Substitutions in a minibinder against a cyanobacterial response regulator receiver protein

Target sequence: MASLPRLVLVVEDVMAEQKLMLALLQRSGYKAVGHGSAEAAWDWLGSYELPALVVADIGLPGESGLDLCRRIRAHPDWHDLPVVMCSCRDREADRFWAQKQGATDYLTKPYTPQQLLKVVQKYVT

Starting binder sequence: QTELERQVIIYKYWLEVTKNKLEDFKKTGDLEIYRTFKRYVAAFYAFYEADEEDDDDDDDEELREEAEEIREEFEELLEEGEAAAKARQ

Predicted structure:
Amino acid sequence: MASLPRLVLVVEDVMAEQKLMLALLQRSGYKAVGHGSAEAAWDWLGSYELPALVVADIGLPGESGLDLCRRIRAHPDWHDLPVVMCSCRDREADRFWAQKQGATDYLTKPYTPQQLLKVVQKYVT
Amino acid sequence: QTELERQVIIYKYWLEVTKNKLEDFKKTGDLEIYRTFKRYVAAFYAFYEADEEDDDDDDDEELREEAEEIREEFEELLEEGEAAAKARQ
């Protein structure tokens, strides 16, 4: 696929936080879909056109966002899909570990709308 | 339907996230959660103030009032959080 839609997949188990990110993305003209678990997000990826970007919370119940990232990187057709990890942890070690797990970028909570859009704009055209 | 409508929806979700953090702090006494709560409040005000410059006389009066009510709720939450933190000193 030469071009991806302006679709962002949001993976976040806390509904208020998921809705906030979705609303911010939609306000800025992106299409966005949310899932409350890594497992649901994985099933969705296999069933629909790929998003341009995945933004996943690290601290998900069950499989973590890092587990999801590793699975995406291991997939023969999806290994280059941009994945941004989102977390309350903001230390350099946390960012480095996410990068080692294959994450494309890192977004710290709480984020401003400008911080979210800056990260998204890097990977979605 | 309008940019103001989207703004108010975002403010409502932001308020809900912030209230949840305050309740978590009240239940646990965890100062890291309290600091996170304060960051959510500060981020809201930064967002709110950045968007105030586009005030338009044609804006829906009800939506403007709703946005202001939400801003006032954030002030009340901040006062509540400070009182809760003080009670734990």

The site combined a helical face of the target (Ala16, Glu17, Lys19, Leu20, Ala23, Leu24 and Arg27) with the neighbouring loop residues Val14, Cys88 and Lys109 to Thr112, plus Pro113 in another helix. It offered a largely nonpolar surface interspersed with charged side chains. All structures and binding effects described here were computed, and none were measured.

In the starting design, the binder's first helix laid Ile10, Tyr13, Trp14, Glu16 and Val17 along that helical face, and its Gln7 hydrogen-bonded to target Arg27. From the binder's second helix, Arg39 and Tyr40 rested on target Pro110, Phe47 lay against target Arg27 and Pro113, and Asp51 formed a salt bridge with that same arginine. Each mutant was made from, and compared with, the best design so far, called the template.

1. With Y13A/V17A/F47Y, the predicted affinity of the binder for the target fell sharply. No reliable bound arrangement emerged, so there were no new contacts to inspect. In the template, binder Tyr13 had covered target Lys19, Leu20 and Ala23, while binder Val17 met target Ala16 and Glu17. The alanines removed much of that nonpolar surface, and the tyrosine added a hydroxyl to the ring beside target Arg27 and Pro113. Losing the large ring at position 13 was a plausible cause, but the substitutions were not separated.

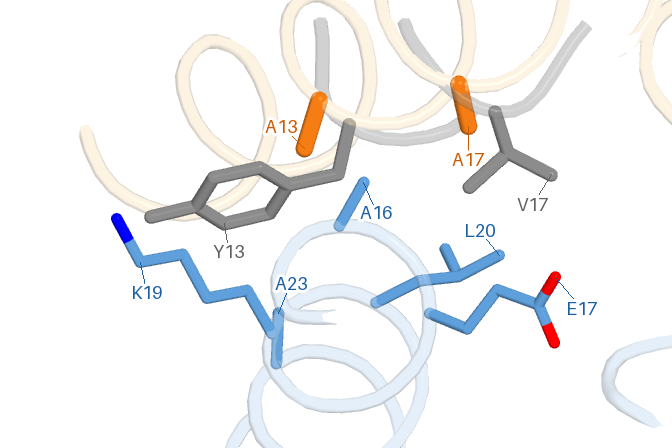
Y13A and V17A laid onto the template's pose near target Ala16, Glu17, Lys19, Leu20 and Ala23, with old side chains in gray, new ones in orange and target residues in blue. In every panel, a dashed line is a polar contact in that particular model; a bond that most other predictions lack is treated as absent in the text.

2. For binding to the target, R6F/I10A/E16K was predicted to be detrimental. Binder Ile10 had sat against target Ala23, Leu24 and Arg27, whereas alanine only grazed target Leu20. Binder Phe6 and Lys16 found no lasting partner, giving up a marginal touch on target Arg27 and the packing against target Ala16, respectively. The lost isoleucine seemed the likeliest culprit, since a methyl group cannot fill the same hydrophobic space.

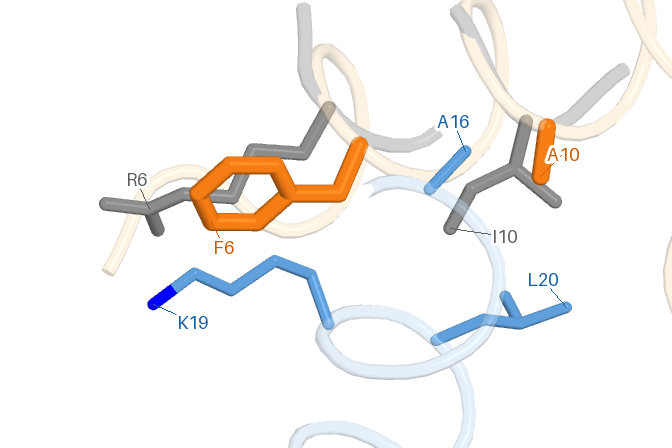
I10A and R6F, with the old binder laid onto the new pose, near target Ala16, Lys19 and Leu20.

3. With E16D/N20H, the models suggested that the binder might well hold the target less avidly. Aspartate kept the charge at binder position 16 but was a methylene shorter, and packing against target Ala16 dwindled to a graze. Binder His20 only skimmed that alanine, as the asparagine had. The shorter reach may have mattered, though these modest changes did not settle the cause.

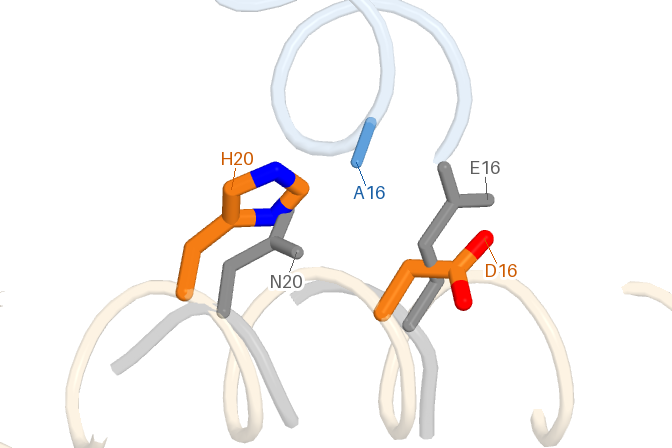
E16D and N20H beside target Ala16.

4. With Q7E/R39A/F47N, the computed affinity rose, and this mutant became the template. Binder position 7 lost its hydrogen bond to target Arg27, Ala39 still rested on target Pro110, and Asn47 kept target Pro113 while letting go of Arg27. The contact changes were losses and so did not explain the gain. Perhaps smaller side chains let the second helix settle more comfortably, or the added negative charge suited target Arg27 at a distance.

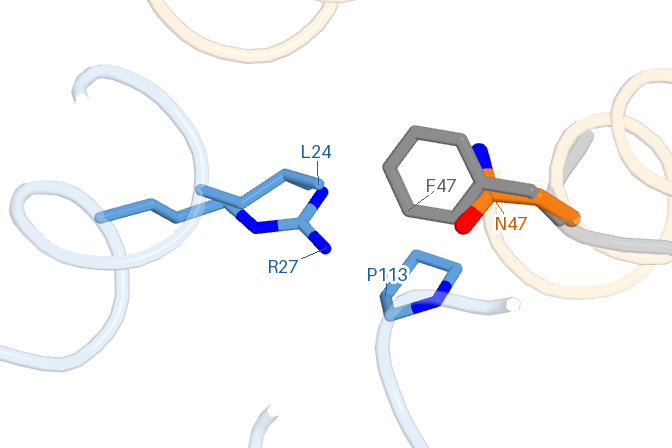
F47N near target Leu24, Arg27 and Pro113.

5. For binding to the target, A43V was beneficial in the predictions, and it was carried forward. The alanine, on the binder's second helix, had hardly reached target Thr112. Valine packed against both Thr112 and Pro110 of the target. As this was a lone substitution, the credit was its own, and the natural reading was that its branched side chain filled a small gap over the loop.

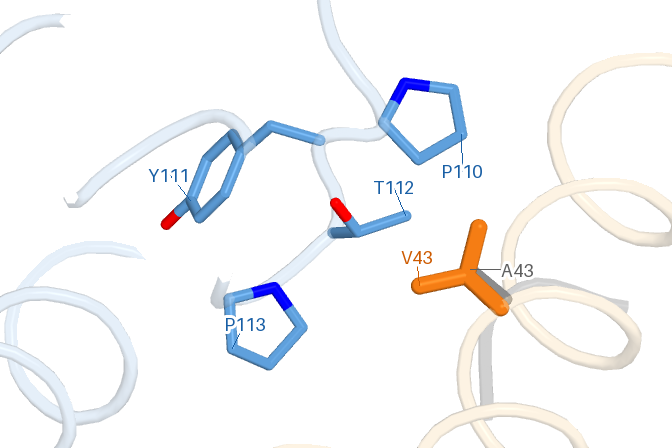
A43V against target Pro110, Tyr111, Thr112 and Pro113.

6. With E3K/Y13D/V17P, the binder was expected to grip the target far less avidly. The complex could not be modelled with confidence. Binder Glu3 had been only marginally in touch with target Arg27, so the other substitutions were stronger suspects. Aspartate put a short, charged group where binder Tyr13 had covered target Leu20 and Ala23. Proline, which lacks a backbone amide hydrogen, could have distorted the first helix just where it crossed target Ala16 and Glu17.

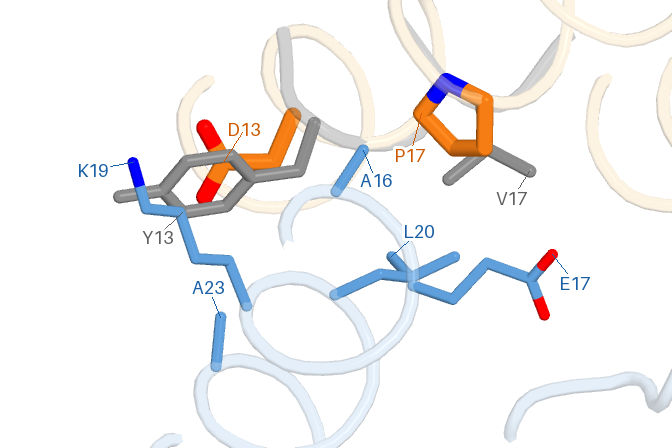
Y13D and V17P laid onto the template's pose near target Ala16, Glu17, Lys19, Leu20 and Ala23.

7. With I10Y, the modelled affinity dropped steeply. Binder Ile10 had nestled against target Ala23, Leu24 and Arg27, and with tyrosine there, no dependable pose was found. The long, rigid ring was probably too big for the space between the helices. Together with the alanine in mutant 2, this suggested a position that needed a medium-sized aliphatic side chain.

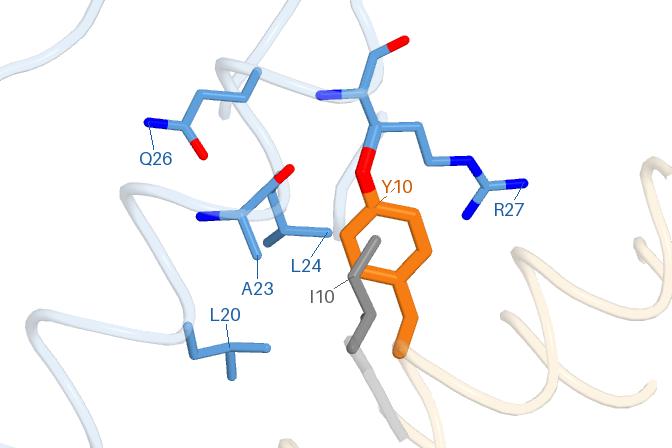
I10Y near target Leu20, Ala23, Leu24, Gln26 and Arg27.

8. For binding to the target, R6L/V17A/N20H was computed to be beneficial, giving a new template. Binder Leu6 lay against target Arg27, as Arg6 had in the outgoing template, but without pairing like charges. Binder Ala17 still met target Ala16 and Glu17, and His20 turned a faint touch on target Val14 into real packing. Elsewhere, binder Tyr40 gained a hydrogen bond and packing with target Glu17, while binder Glu16 slipped off target Ala16. The smaller residue at position 17 may have made room for that tyrosine interaction. V17A and N20H had each appeared in a losing mutant, which showed the risk of judging a substitution by its companions.

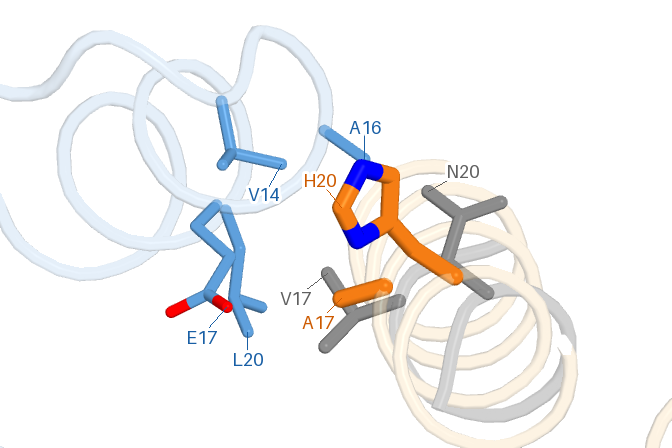
V17A and N20H near target Val14, Ala16, Glu17 and Leu20.

9. With Y13L/N47D, the predictions pointed to much less avid binding. Binder Leu13 kept target Lys19 and Leu20 but no longer reached Ala23. Binder Asp47 only brushed target Pro113 and Gln114, where asparagine had packed against the proline, and binder Tyr40 lost its packing on target Glu17. Salt bridges appeared from binder Glu7 to target Arg27 and from binder Lys21 to target Glu17. These apparently could not repay the lost packing, perhaps because exposed charges already interact well with water.

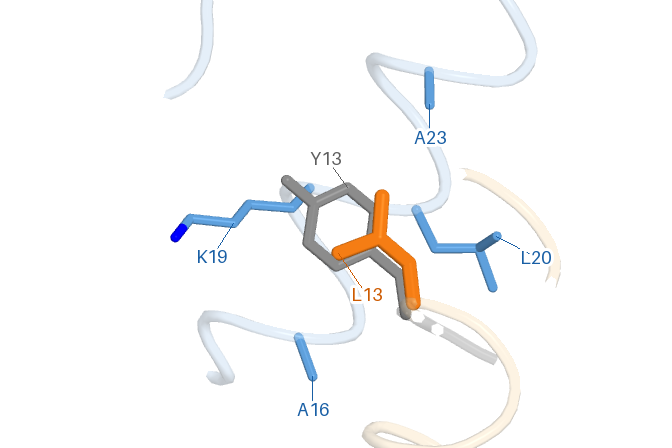
Y13L near target Ala16, Lys19, Leu20 and Ala23.

10. With L6D/E7L/Y13L, the predicted affinity fell. Binder Asp6 scarcely met target Arg27 despite their opposite charges, and Leu7 took over the packing there. Binder Leu13 again missed target Ala23. Binder Ile10 also lost target Arg27, and binder Ala17 lost target Ala16, suggesting a looser fit along the first helix. Leucine at position 13 had now featured in two losses, though never alone.

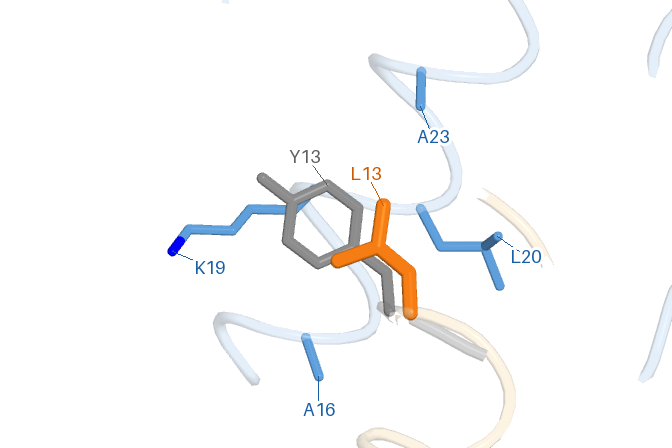
Y13L beside target Ala16, Lys19, Leu20 and Ala23.

11. For binding to the target, N47L was detrimental according to the models. Leucine rested on target Pro113 just as asparagine had, but other contacts went: binder Trp14 with target Pro113, binder Ala17 with target Ala16, and the packing of binder Tyr40 on target Glu17. The somewhat bulkier side chain may have nudged the binder out of its seat. Extra hydrophobicity at this position offered no predicted advantage.

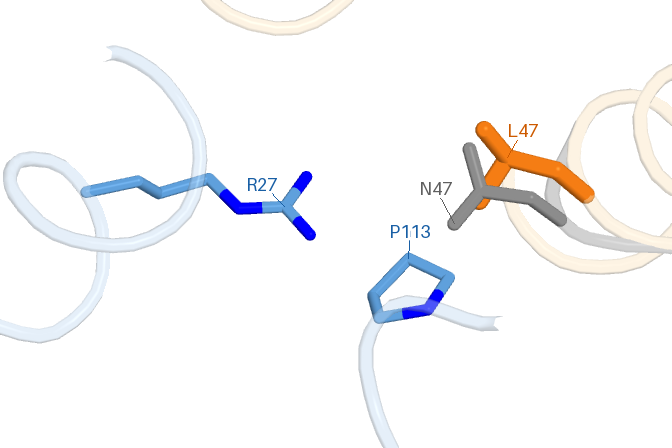
N47L near target Arg27 and Pro113.

12. With E16Q/K21F/V43I, the binder was predicted to hold the target far less avidly. Binder Gln16 remained marginal at target Ala16, Phe21 pressed against target Glu17, which lysine had only grazed, and Ile43 kept valine's contacts with target Pro110 and Thr112. However, binder Tyr40 lost both its hydrogen bond and its packing with target Glu17, and binder Asn47 left target Pro113. Phenylalanine may have crowded the glutamate, or isoleucine may have propped up the second helix.

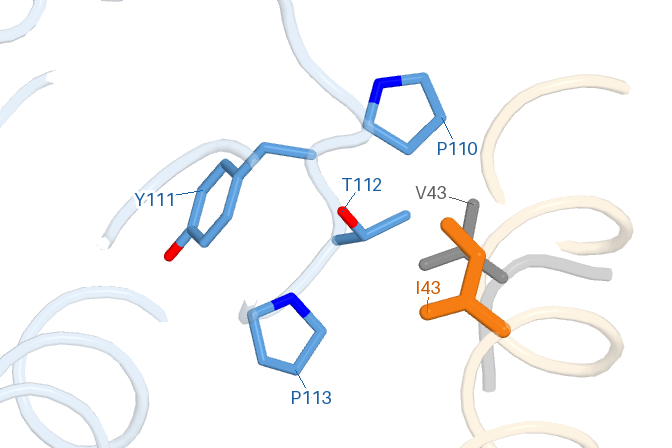
V43I against target Pro110, Tyr111, Thr112 and Pro113.

13. With Y13M, the computed affinity fell a long way. Methionine reached target Lys19, Leu20 and Ala23 just as tyrosine had, yet binder Leu6 came off target Arg27 and binder Tyr40 stopped packing on target Glu17. This lone substitution showed that touching the same residues was not enough. The broad, rigid ring probably seated the helix in a way a flexible chain could not, which also fitted the losses involving alanine, aspartate and leucine here.

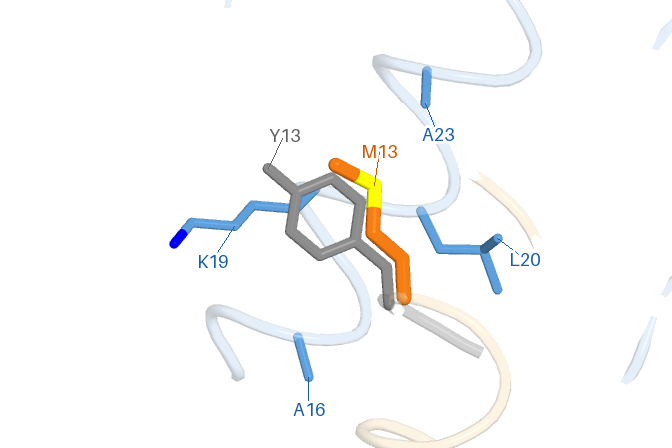
Y13M near target Ala16, Lys19, Leu20 and Ala23.

14. For binding to the target, K21Y/A39R was expected to be detrimental. Binder Tyr21 hydrogen-bonded to target Glu17 and packed against it and Cys88, both of which lysine had hardly touched. Binder Arg39 kept target Pro110 and added a salt bridge to target Asp90. The contacts looked richer and so did not account for the result. The cost of ordering and desolvating large polar side chains was one possibility.

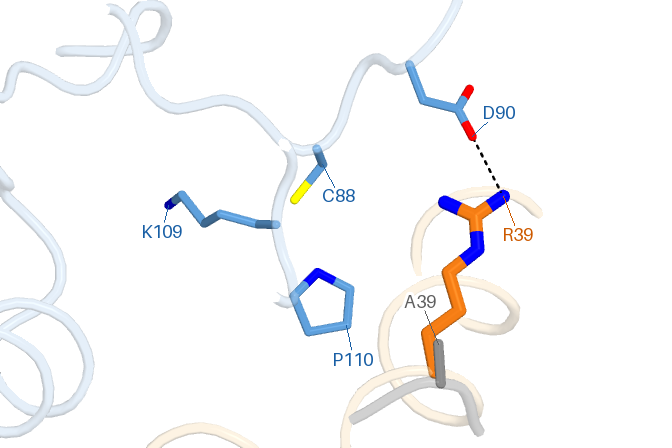
A39R near target Cys88, Asp90, Lys109 and Pro110.

15. With A39V, the models indicated far less avid binding. Valine still sat on target Pro110, but binder Val43 lost that proline, and binder Tyr40 lost its hydrogen bond and packing with target Glu17. A new salt bridge from binder Lys21 to that glutamate did not compensate. The branched side chain probably held the helix off the loop, a problem that small alanine avoided and flexible arginine could partly escape. The same swap that helped one helical turn away, in mutant 5, was costly here.

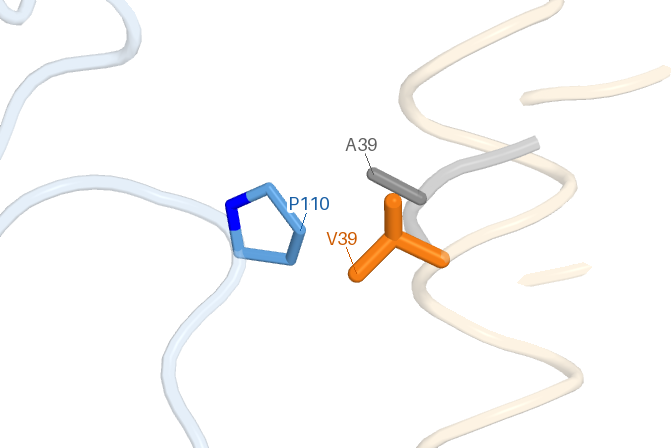
A39V against target Pro110.

16. With T36I/E72K, the predicted affinity rose, and both substitutions entered the template. On the binder's second helix, Thr36 had only skimmed target Cys88, whereas isoleucine packed against it, a good nonpolar match for the sulfur-bearing side chain. Position 72, on the binder's third helix, had no stable contact with the target before or after. T36I was therefore the likelier contributor, although an indirect effect of the charge reversal remained possible.

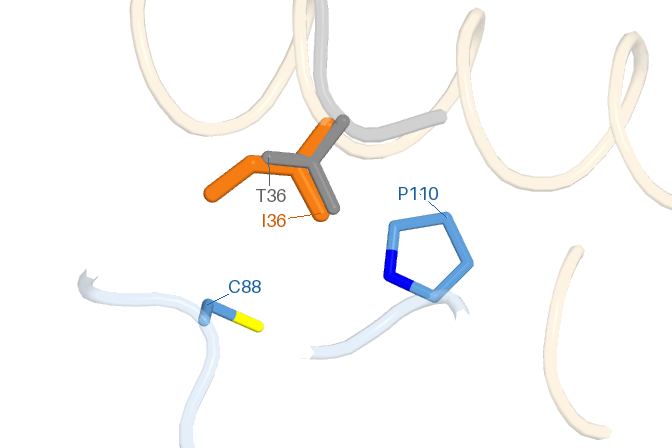
T36I near target Cys88 and Pro110.

17. For binding to the target, A17E/N47D/D51E was strongly detrimental in the predictions. No trustworthy pose was obtained. Binder Ala17 had fitted against target Ala16 and Glu17, so a glutamate there plausibly brought both crowding and charge repulsion. Aspartate at binder position 47 again put a charge beside target Pro113, while binder Asp51 had been only loosely in touch with target Arg27. The blame could not be divided among them.

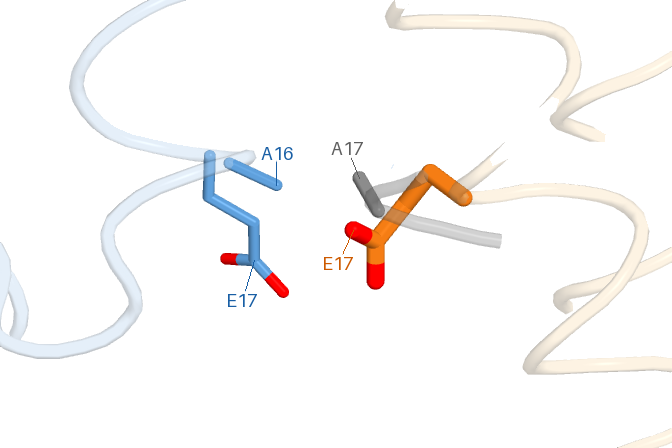
A17E beside target Ala16 and Glu17.

The best design overall was mutant 16, which carried R6L/Q7E/V17A/N20H/T36I/R39A/A43V/F47N/E72K. Its predicted binding was far better than that of the starting design, and its interface was modelled with confidence.

Final binder sequence: QTELELEVIIYKYWLEATKHKLEDFKKTGDLEIYRIFKAYVAVFYANYEADEEDDDDDDDEELREEAEEIRKEFEELLEEGEAAAKARQ

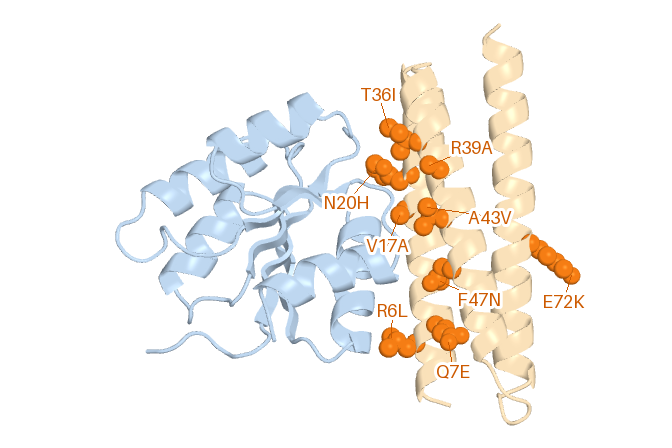
The whole final complex, with the target in pale blue, the binder in pale orange and side chains that differ from the start as orange spheres.

For this target, the predictions favored closely fitted, mostly nonpolar packing from two binder helices. On the first, they favored a medium aliphatic Ile10 against target Ala23, Leu24 and Arg27, and an aromatic Tyr13 across target Lys19, Leu20 and Ala23. Binder Trp14, never varied, spanned target Leu20 and Pro113. Leu6 at target Arg27, a small Ala17 at target Ala16 and Glu17, and His20 at target Val14 were favored as a group.

On the second helix, the preferred set was a hydrophobic Ile36 on target Cys88, a small Ala39 on target Pro110, a branched Val43 over target Pro110 and Thr112, and a compact, neutral Asn47 at target Pro113. Binder Tyr40 was never substituted, but its hydrogen bond and packing with target Glu17 arrived with a gain and were weakened or lost in several setbacks.

The predictions argued most directly against tyrosine at binder position 10, methionine in place of the ring at 13, valine at 39 and leucine at 47. With less certainty, they discouraged alanine at 10, proline or glutamate at 17, aromatic residues at 21 and aspartate at 47. They also gave no support to trading snug packing for extra salt bridges.